Substitutions in a nanobody against a DUF3168 domain-containing protein

The target was a DUF3168 domain-containing protein from Streptosporangiales, or possibly one domain of it: MTPLIIELEPLQGAGPIPLGAPFEEAGRALAAWGTPQPYAPYPGAEPLDWRLADSAVGAHVHCGSKGTVQTIELYRHPETTPQAQVLLLGLDVFATPAEQVIAHLRAHHDVVDEHDGHDLAVPSLSIGMSRPMVPDPDEDDEETIARYTTFTTVLLAGPGYYDPPPRR

The starting binder was a 119-residue nanobody: EVKLVESGGGLVQPGGSLRLSCAASGFSIYFSKMGWYRQTPGKQRDLVADIAPNGDTNYGDSVKGRFTISRDNTKNTVYLQMNSLKPEDTAVYYCARIVVPDGELGPYWGQGTQVTVSS

Folding the sequences together gives this model.
């Protein structure tokens, strides 16, 4: 069985899904990865996002009231072996130790880390990465270290997404 | 460790205004989409508004034009300015850190603050 490979193209899109694509086009593109479900924020609301939960990669594609892809979030299950490769600048972000991913990015980009390695952003690329904890090799068992040595979520967005809001 | 504490609720007459605050600790809101939801007894929580890290906003149809969500990353705080309040706005209002985790279906929530709109 050939593993799924998703190339992240910062500021452009993730695999077949372009940033800025219309809502319906995004749903069709997600079908390459599994069975996307329209997502509504509450009962009775028009579904304005897409979710993909039971597939090789988890995804949440936010379109909202603008009707075009604003963000693409991909995630992995921390208790299972990754079933897809998610490549950012040549590195599989779910299989490469987070510190190596950070070092690779910092070679050419600023990396903002204001949450002790849990949540990071690369504002020039509008990329966010997160994990629920940063393992401590002196305190945590081997299974916990293996689960959380890598990032569990990556977000890709259009220009300026991680810039601070304008002052008022 | 992660905490969201809502405040600013209360009793107000129809047509009045309230400003809710959500103080976050244990994480930086800089990286997070944040939101306000509300719940009336016997119903599911509904999205009121959300705000992206860059300040882009989204509103529920019933509050659009009357409510304004904002964020202050330096204070790690999210606000909801509620104007022209109606009895239908009576609910418990919850601040949320919006995430898409495997196996979890909703945002991480605060404890809520009651807003009551009555004459």
């Amino acid at each position: 069985m050939t593993p799924l490979i998703i190339e992240l193209e910062p500021l452009q899109g993730a695999g077949p899904i372009p940033l800025g694509a219309p809502f319906e086009e995004a749903g069709r593109a997600l079908a390459a990865w599994g069975t996307p479900q329209p997502y509504a924020p509450y009962p009775g609301a028009e579904p304005l996002d897409w979710r993909l939960a039971d597939s090789a990669v988890g995804a949440h594609v936010h379109c909202g009231s603008k009707g075009t892809v604003q963000t693409i979030e991909l995630y992995r299950h921390p208790e299972t072996t990754p079933q897809a490769q998610v490549l950012l600048l040549g590195l599989d972000v779910f299989a490469t130790p987070a510190e190596q991913v950070i070092a690779h990015l910092r070679a050419h980009h600023d990396v903002v880390d204001e949450h002790d390695g849990h949540d990071l952003a690369v504002p020039s690329l509008s990329i966010g990465m997160s994990r629920p904890m940063v393992p401590d090799p002196d305190e945590d068992d081997e299974e916990t270290i293996a689960r959380y040595t890598t990032f569990t979520t990556v977000l890709l967005a259009g220009p300026g997404y991680y810039d601070p809001p304008p002052r008022r | 460790e992660v905490k969201l504490v809502e405040s600013g609720g209360g009793l107000v007459q129809p047509g009045g205004s309230l400003r809710l605050s959500c103080a976050a600790s244990g994480f930086s809101i800089y990286f997070s989409k944040m939101g306000w939801y509300r719940q009336t007894p016997g119903k599911q929580r509904d999205l009121v508004a959300d705000i992206a890290p860059n300040g882009d906003t989204n509103y529920g149809d019933s509050v659009k034009g009357r409510f304004t969500i904002s964020r202050d990353n330096t204070k790690n705080t999210v606000y909801l300015q509620m104007n022209s309040l109606k009895p239908e706005d009576t609910a418990v209002y919850y601040c949320a850190r919006i995430v898409v985790p495997d196996g979890e279906l909703g945002p991480y929530w605060g404890q809520g603050t009651q807003v009551t709109v009555s004459s």

All structures and binding outcomes reported here were computed, and none was measured. Residues are numbered sequentially along each chain, not by an antibody scheme.

In the starting complex, the binder's CDR1 loop lay against target strand residues V112, E114 and D119 to A121. CDR2 met the target loop bearing Y161 and Y162, and its D56 formed a salt bridge with target K66. CDR3 reached target H60, Y75 and H77. Each variant was built from and compared with the reference, the best design up to that point.

N54T altered a CDR2 asparagine that rested against target Y161 and shared a backbone-to-backbone hydrogen bond with it. The predicted outcome for engagement of the target was a large loss, and the variant could not be placed reliably. Threonine branches next to the backbone and tolerates fewer turn conformations than asparagine, so it may have distorted the geometry behind that bond.

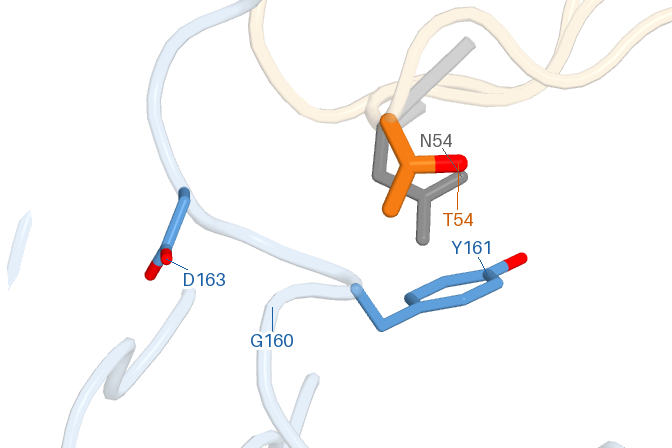
N54T is shown with target G160, Y161 and D163, with the old side chain in gray, the new one in orange and target residues in blue. The close-ups each come from a single predicted structure, whose polar contacts are dashed; the text follows the consensus of the predictions, so the two can differ.

P53M replaced the neighboring binder proline, which lay against target Y161 and Y162. With methionine included, the binder was expected to fall far short of the reference. No dependable pose emerged. Proline both restrains the backbone and offers a compact surface to aromatic rings, and a long, flexible side chain probably did neither.

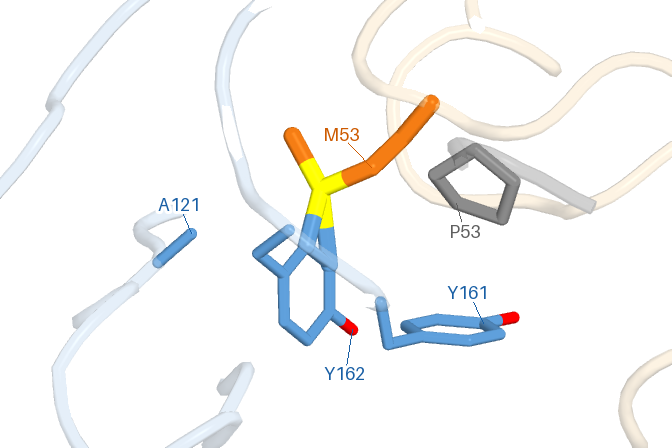
P53M is shown with target A121, Y161 and Y162.

P53L put leucine in place of the same proline beside target Y161 and Y162. The prediction for this variant was a large loss of affinity, again without a credible pose. Hydrophobic character alone seemed unable to stand in for the shape or rigidity of the ring.

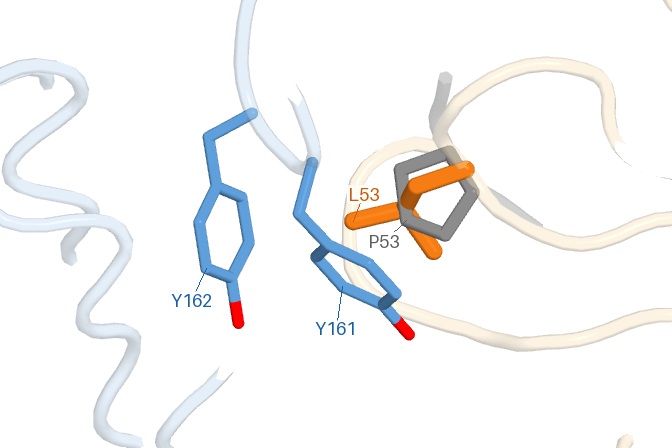
P53L is shown beside target Y161 and Y162.

G103R changed a CDR3 glycine that had no consistent contact with the target. With this substitution, the modelled binder appeared to bind more tightly, and it became the reference. The arginine found no lasting partner either. Binder Y30 gained contact with target A121, while binder G26 and F27 left target H115 and binder A52 left target Y161. These changes did not explain the gain, although replacing glycine may have reduced the loop's flexibility.

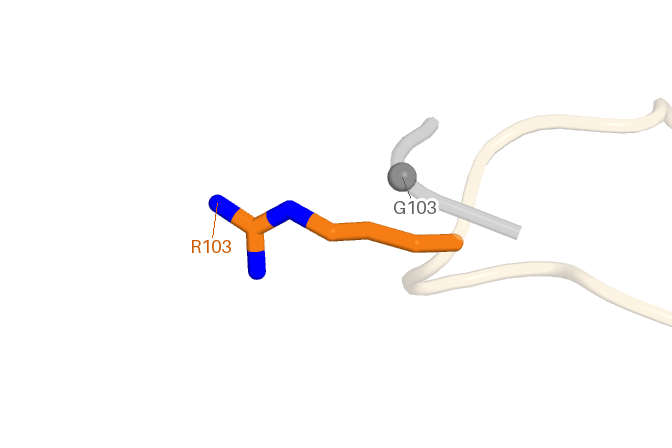
G103R is shown with no target residue close enough to be drawn.

Y108W enlarged a CDR3 tyrosine that made no persistent target contact. Predicted affinity went down. The tryptophan also stayed out of contact, and binder Y30 lost its packing against target A121. Any effect was presumably indirect, and the contacts left its cause unclear.

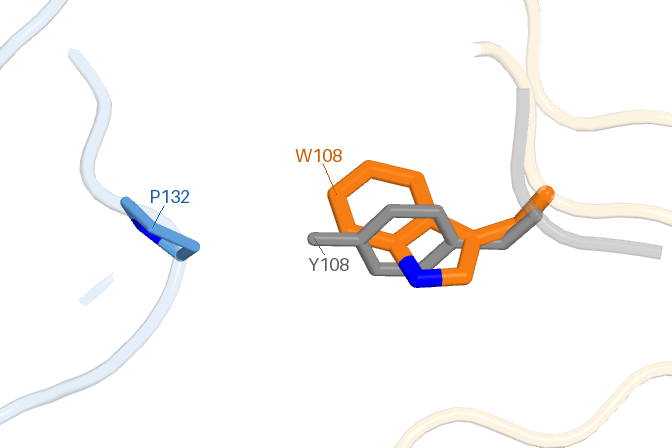
Y108W is shown with target P132.

Y30F, V100F and P101E were introduced together. Binder Y30 had touched target V112, A121 and Y162 and hydrogen-bonded to the Y162 backbone. In CDR3, V100 had met target H60, E73 and Y75, and P101 had met target Y39. The computed outcome for binding was a loss. F30 lay against target P164 instead, F100 retained only target E73, and E101 grazed that same glutamate, while binder F27 regained target H115. Removing the tyrosine hydroxyl, adding bulk at position 100 or bringing two acids together could each have contributed.

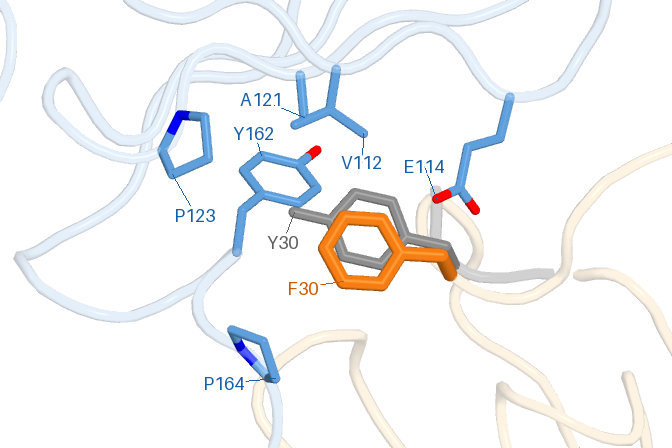
Y30F is shown with target V112, E114, A121, P123, Y162 and P164.

Another variant combined S28H, F31M and Y108I. Binder S28 had touched target E114, F31 had sat against target V112 to E114 and D119 to A121, and Y108 had no regular partner. With these substitutions included, the binder was predicted to underperform the reference by a wide margin. H28 kept the contact with target E114 and added a backbone hydrogen bond. M31 gave up target V112 and D113 and reached Y162, while I108 remained unengaged. Binder Y30 lost its hold on target Y162, and the salt bridge from binder D56 to target K66 disappeared. Loss of the F31 ring may have unsettled CDR1, but the variant did not isolate that change.

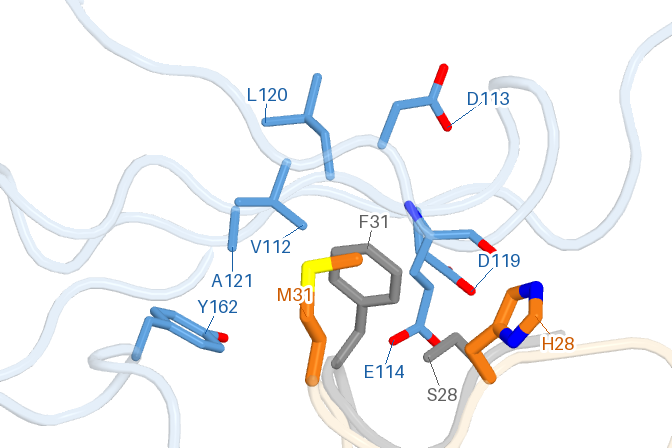
F31M and S28H are shown with target V112 to E114, D119 to A121 and Y162.

S32Y replaced a CDR1 serine that had no stable contact with the target. The prediction was a gain of affinity, and the substitution joined G103R in the reference. Y32 lay against target D119 and hydrogen-bonded to it. Elsewhere, binder A52 and P101 picked up target Y161 and R51, respectively, while binder S28 and Y30 released target E114 and A121. Tyrosine probably helped by carrying a hydroxyl out to an aspartate beyond the reach of serine, with the ring adding contact surface.

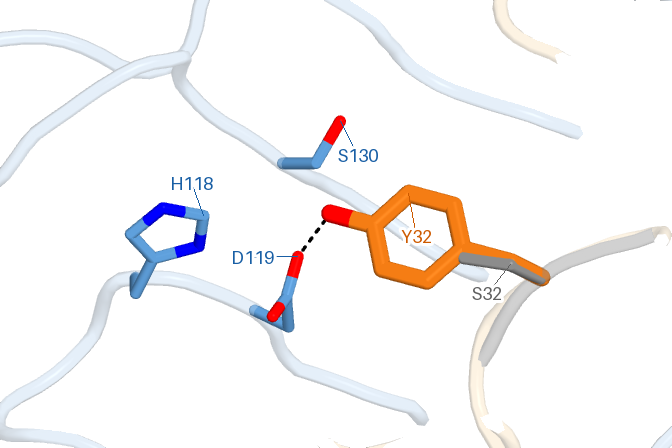
S32Y is shown with target H118, D119 and S130.

V99T exchanged a CDR3 valine, which had no sustained target contact, for a polar residue of similar shape. With it, the modelled binder appeared to bind about as tightly, and the substitution was not retained. T99 also lacked a partner, which suggested that a small change in polarity mattered little here.

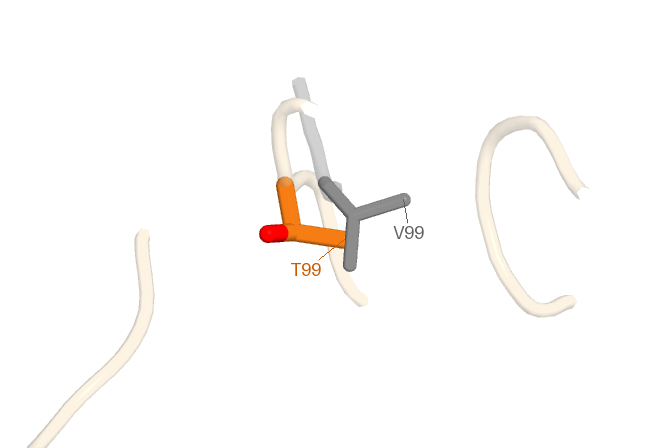
V99T is shown with no target residue near enough to be drawn.

F31W enlarged the binder phenylalanine seated against target V112 to E114 and D119 to A121. Predicted affinity went down sharply, and no trustworthy pose was obtained. Tryptophan preserved aromatic character, so the likely difficulty was fitting its larger double ring into a site matched to phenylalanine.

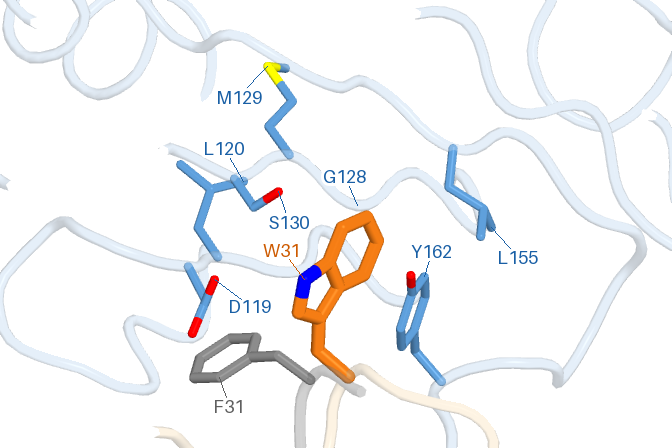
F31W is shown with target residues including D119, L120, S130, L155 and Y162.

P101V changed a CDR3 proline that, in this reference, rested on target R51. The predicted outcome for engagement of the target was essentially no change, and proline was kept. V101 only brushed target Y75 and T153, and binder L105 lost contact with target P132. Unlike binder P53, this proline seemed to supply little that valine could not.

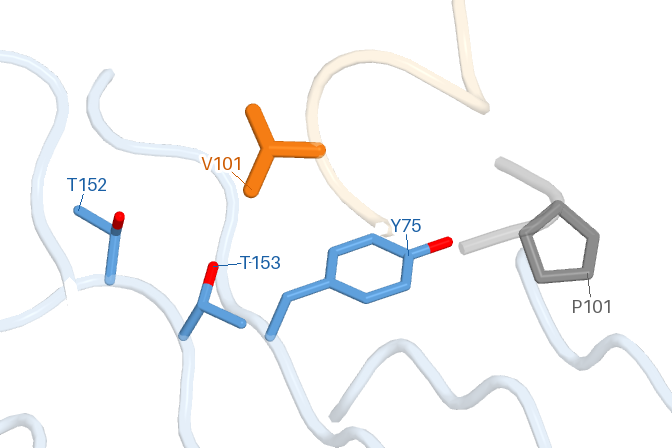
P101V is shown with target Y75, T152 and T153, with the old binder laid onto the new pose.

Y30L removed the binder tyrosine that by then contacted target V112, Y162, P165 and P166 and hydrogen-bonded to the Y162 backbone. As long as leucine was included, the binder was expected to underperform the reference. The pose shifted, and L30 made only glancing contact with target V112 and Y162. Leucine lacks both the broad ring and the hydroxyl that probably anchored this position. The earlier variant containing Y30F had lost the same hydrogen bond, although its other substitutions clouded the comparison.

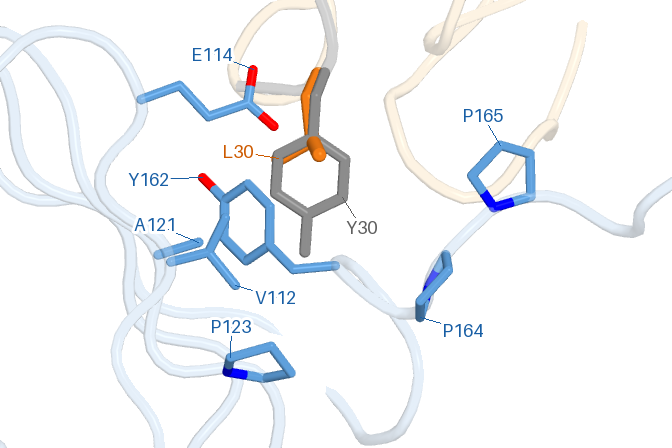
Y30L is shown with target residues including V112, Y162, P164 and P165.

F31L placed a smaller aliphatic side chain where the binder phenylalanine had spanned target V112 to E114 and D119 to A121. The prediction for this variant was a large loss of affinity. L31 made only marginal contact with target A121 and Y162, and binder L105 came away from target P132. Together with F31W and the variant containing F31M, this suggested that the site selected for the size and flat shape of phenylalanine, beyond simple hydrophobicity.

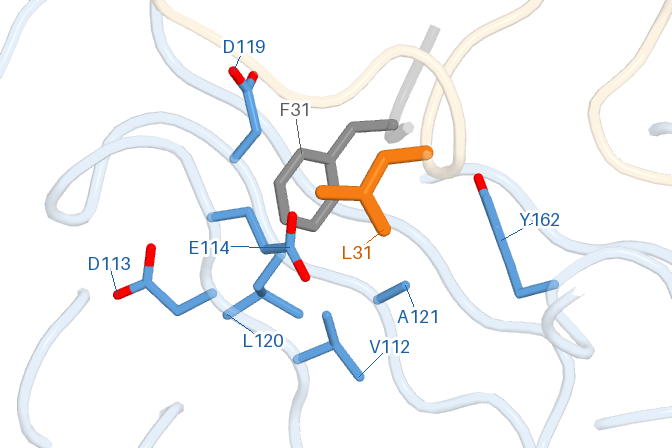
F31L is shown with target V112 to E114, D119 to A121 and Y162.

Y32R, V100I and E104D were made together. Binder Y32 had packed against and hydrogen-bonded to target D119, V100 had touched target E73 and Y75, and E104 had sat near the like charge of target E79. With these substitutions, the modelled binder appeared to bind far less tightly. R32 formed a salt bridge with target D119, I100 kept only target E73, and D104 had no consistent partner. Binder G26 regained its backbone hydrogen bond to target H115, but binder A52 and P101 lost target Y161 and R51. A new salt bridge and the separation of like charges were thus not enough. Lost packing may have outweighed them, though no single substitution could be blamed.

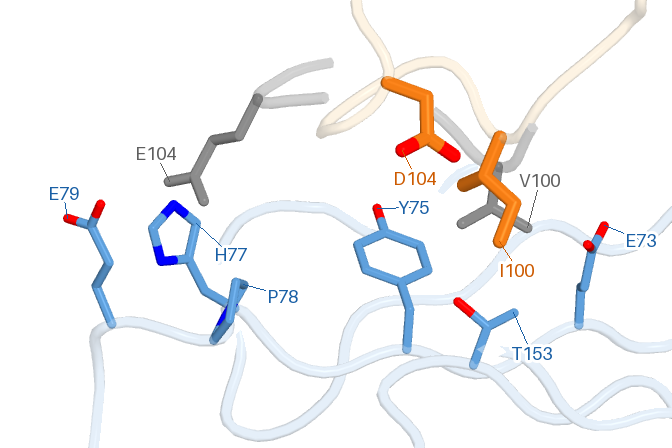
V100I and E104D are shown with target E73, Y75, H77, P78, E79 and T153.

K33R, R103E and P107L were also combined. Binder K33 had only skimmed target H62, and neither R103 nor P107 had a steady partner. Predicted affinity went up, and all three substitutions entered the reference. R33 packed against target H62 and hydrogen-bonded to it, E103 lightly touched target R51, and L107 remained out of contact. Binder D46 and L47 gained packing against target P43 and P41, and binder D50 gained a backbone hydrogen bond with target Y42. Binder E104 no longer sat near target E79, while binder P101 and L105 released target R51 and P132. The flat guanidinium group of arginine may have suited the histidine ring, and charge repulsion may have eased, but the gain could be assigned only to the set.

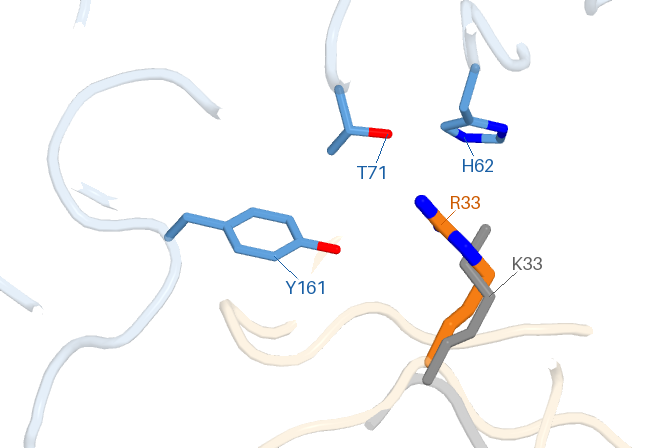
K33R is shown with target H62, T71 and Y161.

P53Y introduced an aromatic ring in place of the binder proline lying against target Y161 and Y162. The computed outcome for binding was a large loss, and the variant had no reliable placement on the target. As with methionine and leucine, a larger side chain without the backbone restraint of proline probably disrupted the close fit of CDR2.

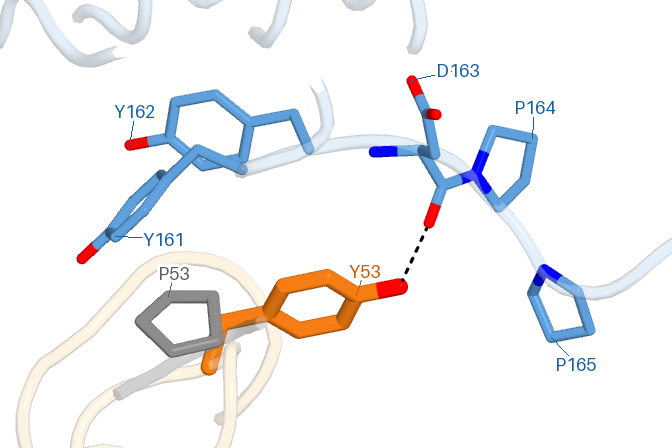
P53Y is shown with target Y161 to P165.

The best design carried S32Y, K33R, G103E (by way of arginine) and P107L, and was predicted to bind far better than the starting nanobody: EVKLVESGGGLVQPGGSLRLSCAASGFSIYFYRMGWYRQTPGKQRDLVADIAPNGDTNYGDSVKGRFTISRDNTKNTVYLQMNSLKPEDTAVYYCARIVVPDEELGLYWGQGTQVTVSS

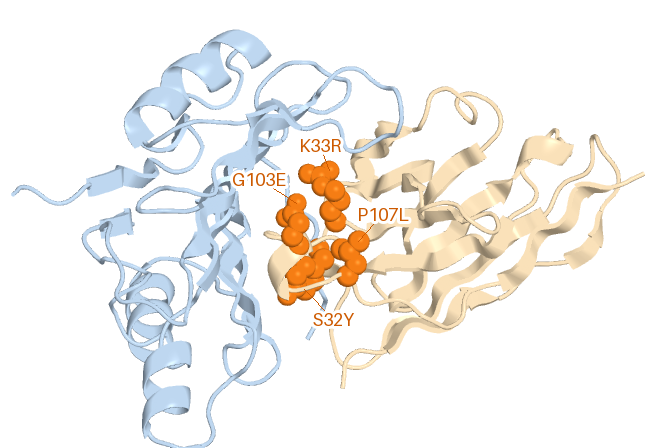
The whole final complex is shown with the target in pale blue, the binder in pale orange and the side chains that differ from the start as orange spheres.

Overall, the predictions favored a binder with a run of aromatic residues in CDR1. Tyrosine at position 30 supplied a ring and a hydrogen bond to the backbone of target Y162, phenylalanine at 31 fitted the strand surface around target V112 and A121, and tyrosine at 32 reached target D119. In CDR2, they favored a compact proline at 53 against target Y161 and Y162 and asparagine at 54 for the backbone pairing with Y161. Arginine at 33, facing target H62, was favored as part of a set with binder E103 and L107.

The final model also drew on binder D46, L47, D50 and N58 along target P41 to P43, and on salt bridges from binder D56 and D102 to target K66 and R51, although none of these positions was varied. Binder V100 lay against target H60, E73 and Y75, and larger residues there appeared only in losing combinations. The predictions tolerated threonine at binder position 99 and valine at 101. They argued against replacing binder P53 with a larger residue, introducing threonine at 54, resizing F31, removing the ring and hydroxyl of Y30, or placing tryptophan at 108.